# Nanobody variants against a MoaD/ThiS family protein

The target is a MoaD/ThiS family protein.

Target sequence: MIIKVKAFAKFREVFGKELDLELDDRATVEDLIATLCTSYDAHDLIFDESGTIRKYVNILKRGRHIQSLNGIKTELVDGDEVAIFPPVAGG

Starting nanobody, with both chains numbered sequentially: EVQLVESGGGVVQPGGSLRLSCAASGFTSIPEIMYWYRQAAGIERELIARITLGGDTKYVDSVKGRFTISRDNSENTMYLQMNSLRAEDTGLYYCAANSIYERRKRARAYWGQGTLVTVSS

Structure prediction before any mutation:
Amino acid sequence: MIIKVKAFAKFREVFGKELDLELDDRATVEDLIATLCTSYDAHDLIFDESGTIRKYVNILKRGRHIQSLNGIKTELVDGDEVAIFPPVAGG
Amino acid sequence: EVQLVESGGGVVQPGGSLRLSCAASGFTSIPEIMYWYRQAAGIERELIARITLGGDTKYVDSVKGRFTISRDNSENTMYLQMNSLRAEDTGLYYCAANSIYERRKRARAYWGQGTLVTVSS
């Protein structure tokens, strides 16, 4: 499947503003994160030293925050749009 | 067809050593970065080390000084030398590599099937 990723702020500097990720069928947000980290050498950007996703990482699937879905286990389908961004200012 | 095949896993006593290999084939060009991940039962995969085409290495703290990542670009093979093994190192060890296309606007990661490492007395 192909997932369109839109990156903002500091994530844009590493991933660019828009990119396509090729994922296997039945991939989840967890698989998308692993693919970004592996493809762009971005593990330190996304994960802290304990292996936990950093608090400033926010991920939307089709405009909905993954915390309102199934978190990193949220399933993806071909053509989904995923946004990655830091907390908004004034927070 | 792109393939990553790990080998070298096995059963070893605490304090022992193992050397893992990851043979990469089917890539149009040699992967710029190759990775070792591991996964213990019931836990998510974790990055343990990575190496760039130029030989630059990075390790997580839990393996620094004990594990050494290397690669042979002429054979498109990556290695992980694991020394001073501990029970907590038990898990399935995966090789991963990247492919980036279209001026870095399209990307895919490739994963091997994993090789099992068991550290027990």

Every structure and outcome here is a computed prediction, not a laboratory measurement.

## CDR3 along the target strand, and CDR2 at the helix

The first mutant is K105R, in the binder's CDR3. K105 hydrogen-bonds to target D20, backbone to backbone. Predicted affinity shows no real departure from the starting design, which remains the baseline, the design on which each new mutant is built. R105 keeps the same bond, as expected of a main-chain contact.

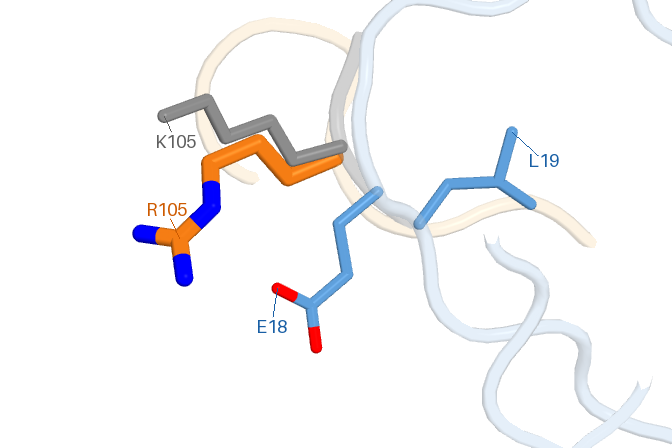
K105R is shown near target E18 and L19, with the old side chain gray, the new one orange and target residues blue. Dashes in these pictures mark polar contacts in a single prediction; the text counts only contacts that most of the models share.

R104Q/R108H replaces two CDR3 arginines. The backbone of R104 hydrogen-bonds to target Y40, while R108 lies against target E22 and forms salt bridges with E22 and D24. The pair is predicted to weaken binding greatly. The mutant cannot be placed reliably on the target. A shorter, mostly neutral histidine probably serves those acidic residues poorly, though either mutation could contribute.

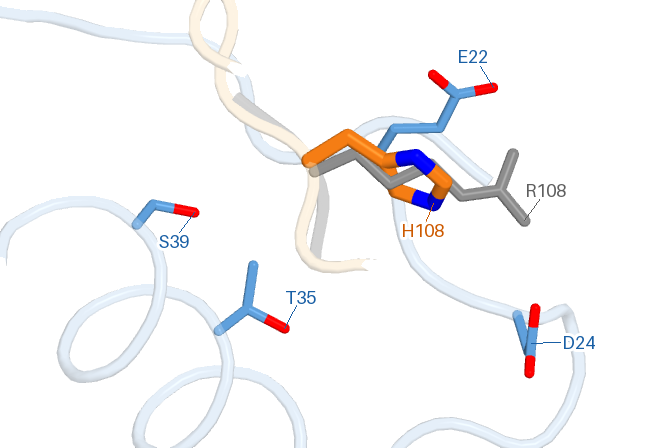
R108H is shown with target E22, D24, T35 and S39.

K58Y/R106Y puts tyrosine in place of CDR2's K58, which forms a salt bridge with target D44, and CDR3's R106, which pairs with target D20 and E22. In this mutant, modelled binding is weaker than in the baseline. No dependable pose emerges. Lost charge pairing is a likely cause, but the two positions' shares cannot be separated.

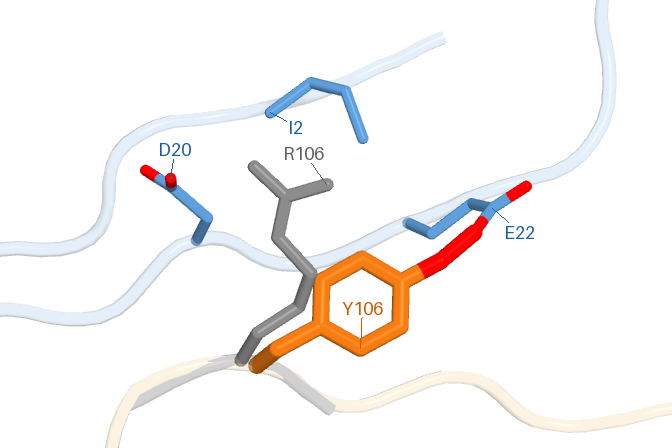
R106Y is shown with target I2, D20 and E22.

A107W enlarges a binder residue that rests against target Y40 while its backbone pairs with those of target D20 and E22. Predicted affinity declines steeply from the baseline. The binding geometry becomes uncertain. Tryptophan probably lacks room here and pushes the paired backbones apart.

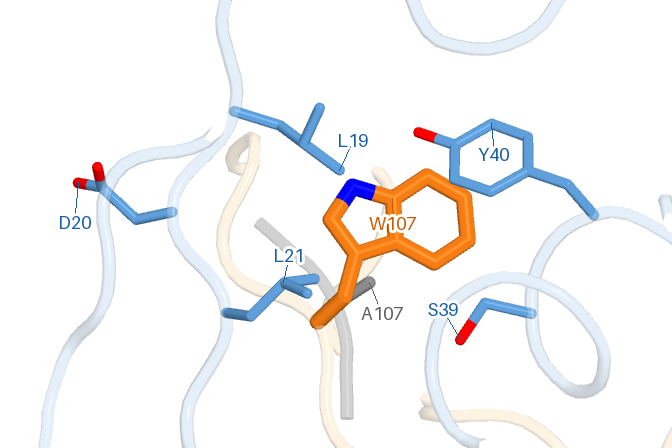
A107W is shown among target L19, D20, L21, S39 and Y40.

## Around target D41 and the rim of the interface

I33L alters the CDR1 residue that sits against target D41. The mutation is predicted to improve binding greatly, and it enters the baseline. L33 still touches D41, and binder I100 now meets target Y40. Leucine is the same size as isoleucine but branches farther from the backbone, so a better fit of shape is the likely reason.

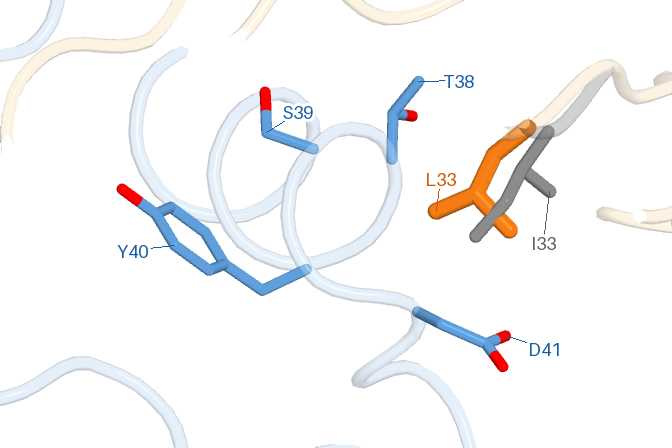
I33L is shown with target T38, S39, Y40 and D41.

L53D/K105R combines a mutation at CDR2's L53, which has no stable target contact, with one at K105, the backbone partner of target D20. In this mutant, predicted binding is stronger than in the baseline, and both mutations carry forward. D53 makes no lasting contact either, and R105 keeps the backbone bond. The earlier neutral result for K105R points toward L53D, but L53D is never tested alone and the contacts do not explain the gain.

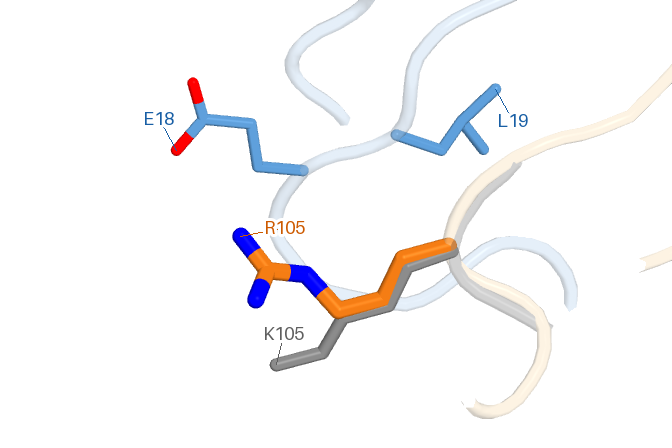
K105R is shown beside target E18 and L19.

Y101N/R103A changes CDR3's Y101, which only grazes target E22, and R103, which has no consistent partner. Computed affinity stays about level, so the baseline stands. Neither new residue engages the target steadily. Binder Y35 gains a hydrogen bond to the backbone of target D41, binder K58 gains a salt bridge with D41, and binder R104 loses its bond to target Y40. These shifts may cancel or may simply matter little.

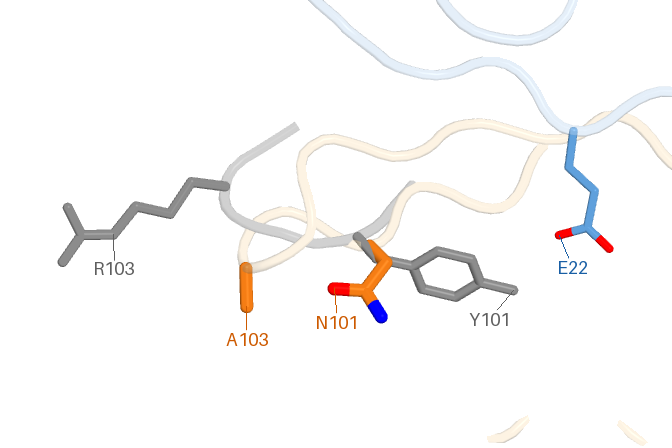
Y101N/R103A is shown with target E22.

R50M replaces the CDR2 arginine that leans on target D41 and forms a salt bridge with it. The mutation is predicted to weaken binding severely. No trustworthy pose results. Methionine keeps a long side chain but has no charge, which suggests that pairing with the carboxylate is what counts.

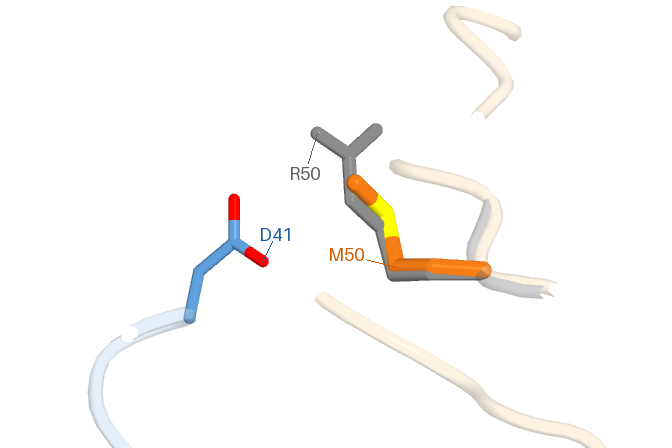
R50M is shown with target D41, the mutant laid onto the earlier design's pose.

L33I/T57I restores isoleucine at binder position 33, where the baseline's leucine touches target Y40 and D41, and changes CDR2's T57, which makes no regular contact. In this mutant, expected binding is weaker than in the baseline. I33 touches D41 but not Y40, I57 finds no partner, and binder Y35 gains its bond to the D41 backbone. The loss fits the earlier advantage of leucine, although T57I may contribute.

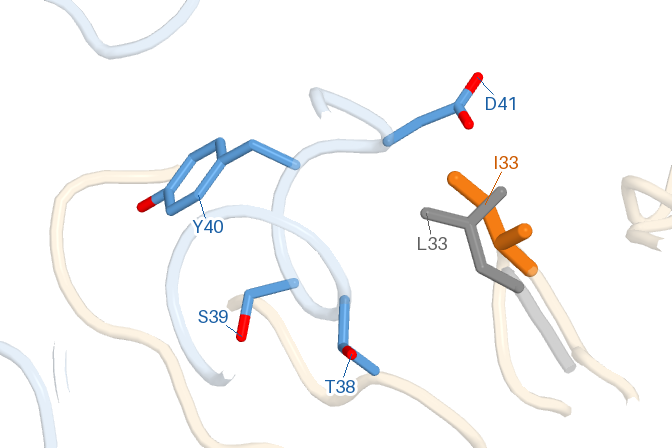
L33I is shown with target T38, S39, Y40 and D41.

R103A, now alone, trims a CDR3 arginine that has no firm hold on the target. Predicted affinity is essentially unchanged, and the mutation is not kept. A103 is likewise unengaged, while binder Y35 again bonds to the backbone of target D41. This particular positive charge appears dispensable.

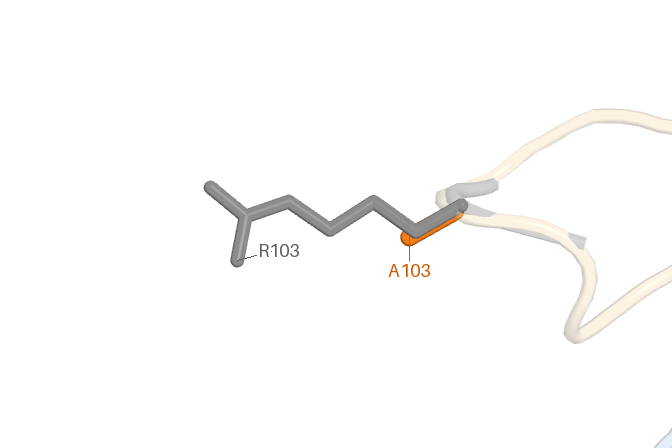
R103A is shown with no target residue close enough to draw.

L33F/R50Y introduces aromatic rings at binder L33, which contacts target Y40 and D41, and at R50, the salt-bridge partner of D41. Together they are predicted to weaken binding sharply. The complex has no well-defined pose. Losing the charge at position 50 may be enough, as R50M suggests, and the rings may also crowd each other. The effect of phenylalanine alone is unknown.

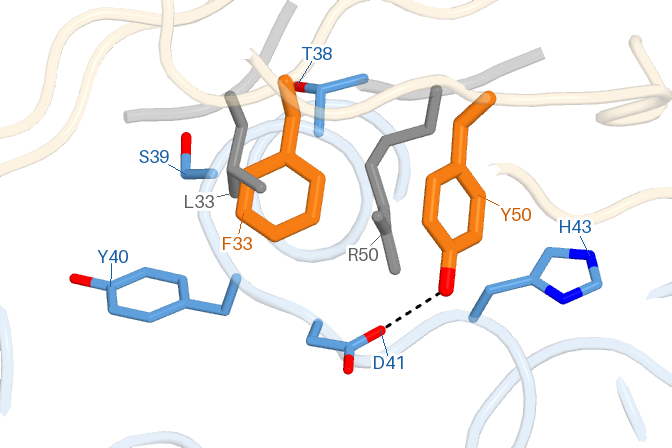
L33F/R50Y is shown with target T38, S39, Y40, D41 and H43.

## The CDR3 stretch leading into the strand pairing

Y101N, on its own, removes the binder ring that brushes target E22. In this mutant, modelled binding is about as strong as in the baseline, which is retained. N101 has no persistent contact. Binder Y35 and R105 gain hydrogen bonds to the backbones of target D41 and E18, respectively, and binder R104 loses its bond to target Y40. The tyrosine seems to add little.

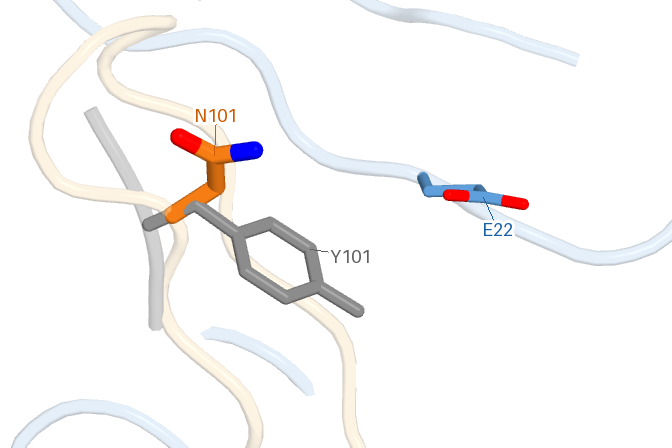
Y101N is shown with target E22.

R104M puts a flexible, uncharged side chain on the binder residue whose backbone bonds to target Y40. Predicted affinity falls below the baseline. M104 lacks that bond and only skims target D20, while binder Y35 gains its bond to target D41. Y101N loses the same Y40 bond without penalty, so the cause may instead be reduced attraction to the acidic target surface.

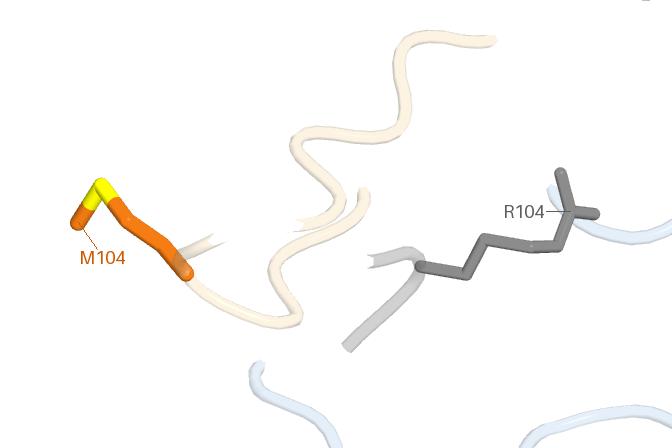
R104M is shown with the old binder laid onto the new pose and no target residue near enough to draw.

R104V tries a short, branched side chain at the same backbone partner of target Y40. It is predicted to weaken binding as well. V104 makes no sustained contact, and the bond from binder Y35 to target D41 reappears. Two differently shaped hydrophobic residues both lose ground, which suggests that arginine's charge or its influence on the loop matters. The earlier mutant containing R104Q is consistent with this.

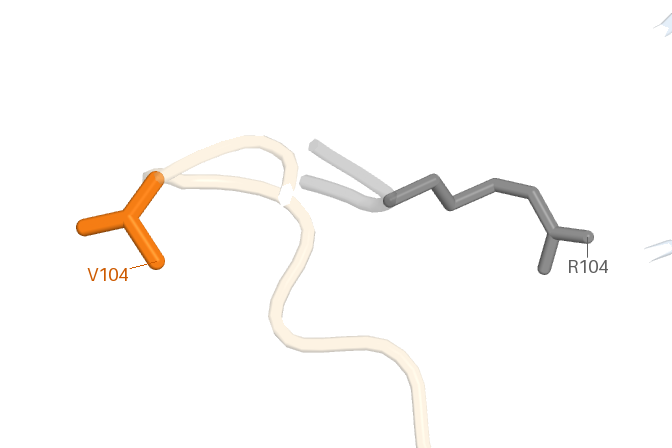
R104V is shown with the old binder laid onto the new pose, again with no target residue in drawing range.

Y101N/E102Y changes binder Y101, in glancing contact with target E22, and E102, which has no settled contact. In this mutant, predicted binding is stronger than in the baseline, and both mutations carry forward. Neither new side chain holds on to the target. As with Y101N alone, binder Y35 gains its bond to target D41 and binder R104 loses its bond to target Y40. Since Y101N alone is neutral, E102Y appears to make the difference in this pairing. The contacts do not show why, but removing a negative charge near an acidic target may help.

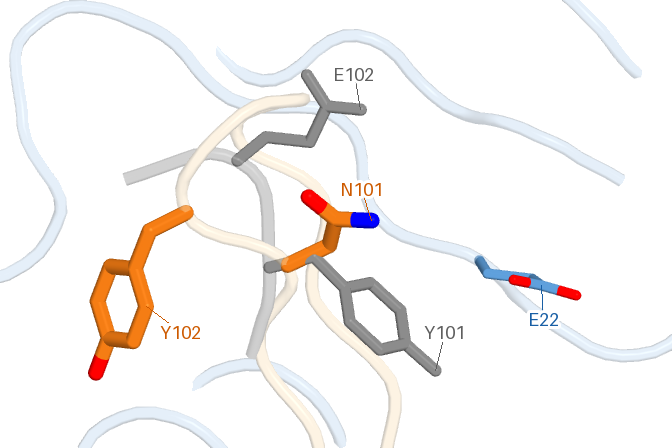
Y101N/E102Y is shown with target E22.

S99D/R105N alters binder S99, which lacks a stable contact, and R105, whose backbone pairs with that of target D20. Computed affinity is about the same as the baseline's, and neither mutation is kept. D99 stays unengaged. N105 retains the D20 bond, lies against target L19 and hydrogen-bonds to the backbone of target E18. Position 105 seems to work mainly through its main chain.

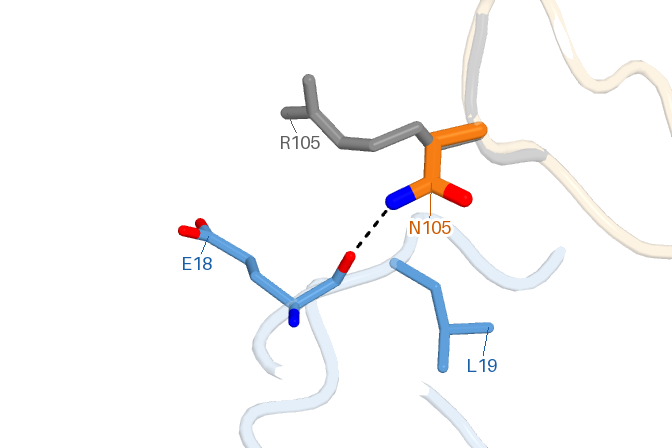
R105N is shown with target E18 and L19.

## The whole interface

The top-ranked design carries I33L/L53D/Y101N/E102Y/K105R and is predicted to bind far better than the starting nanobody.

Final sequence: EVQLVESGGGVVQPGGSLRLSCAASGFTSIPELMYWYRQAAGIERELIARITDGGDTKYVDSVKGRFTISRDNSENTMYLQMNSLRAEDTGLYYCAANSINYRRRRARAYWGQGTLVTVSS

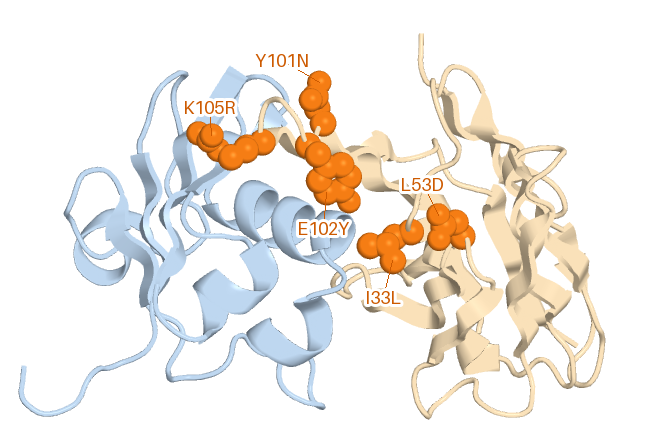
The final complex is shown with the target pale blue, the binder pale orange and side chains that differ from the start as orange spheres.

The predictions favor a binder whose CDR3 pairs with the target strand at D20 and E22 through the backbones of binder positions 105 and 107. Position 105 accommodates lysine, arginine or asparagine, while 107 does far better with alanine than with tryptophan. Binder R106 and R108 supply positive charge to that acidic strand, and K58 does the same for target D41 and D44. These look worth keeping, though they are changed only in double mutants. Binder position 104 favors arginine over hydrophobic residues.

Around target Y40 and D41, the predictions favor leucine at binder position 33 and arginine at 50. Binder Y35, Y37, L47, N98, I100 and A109 complete the modelled contact with the target's helical region, but their preferences are untested.

At the rim, binder positions 101 and 103 tolerate smaller side chains. Y102 is favored alongside N101, and D53 more tentatively, although neither has a stable contact. The changes to avoid are bulk at binder position 107, a return to isoleucine at 33, and neutral replacements for R50, R104 or the other basic residues that pair with the target's carboxylates.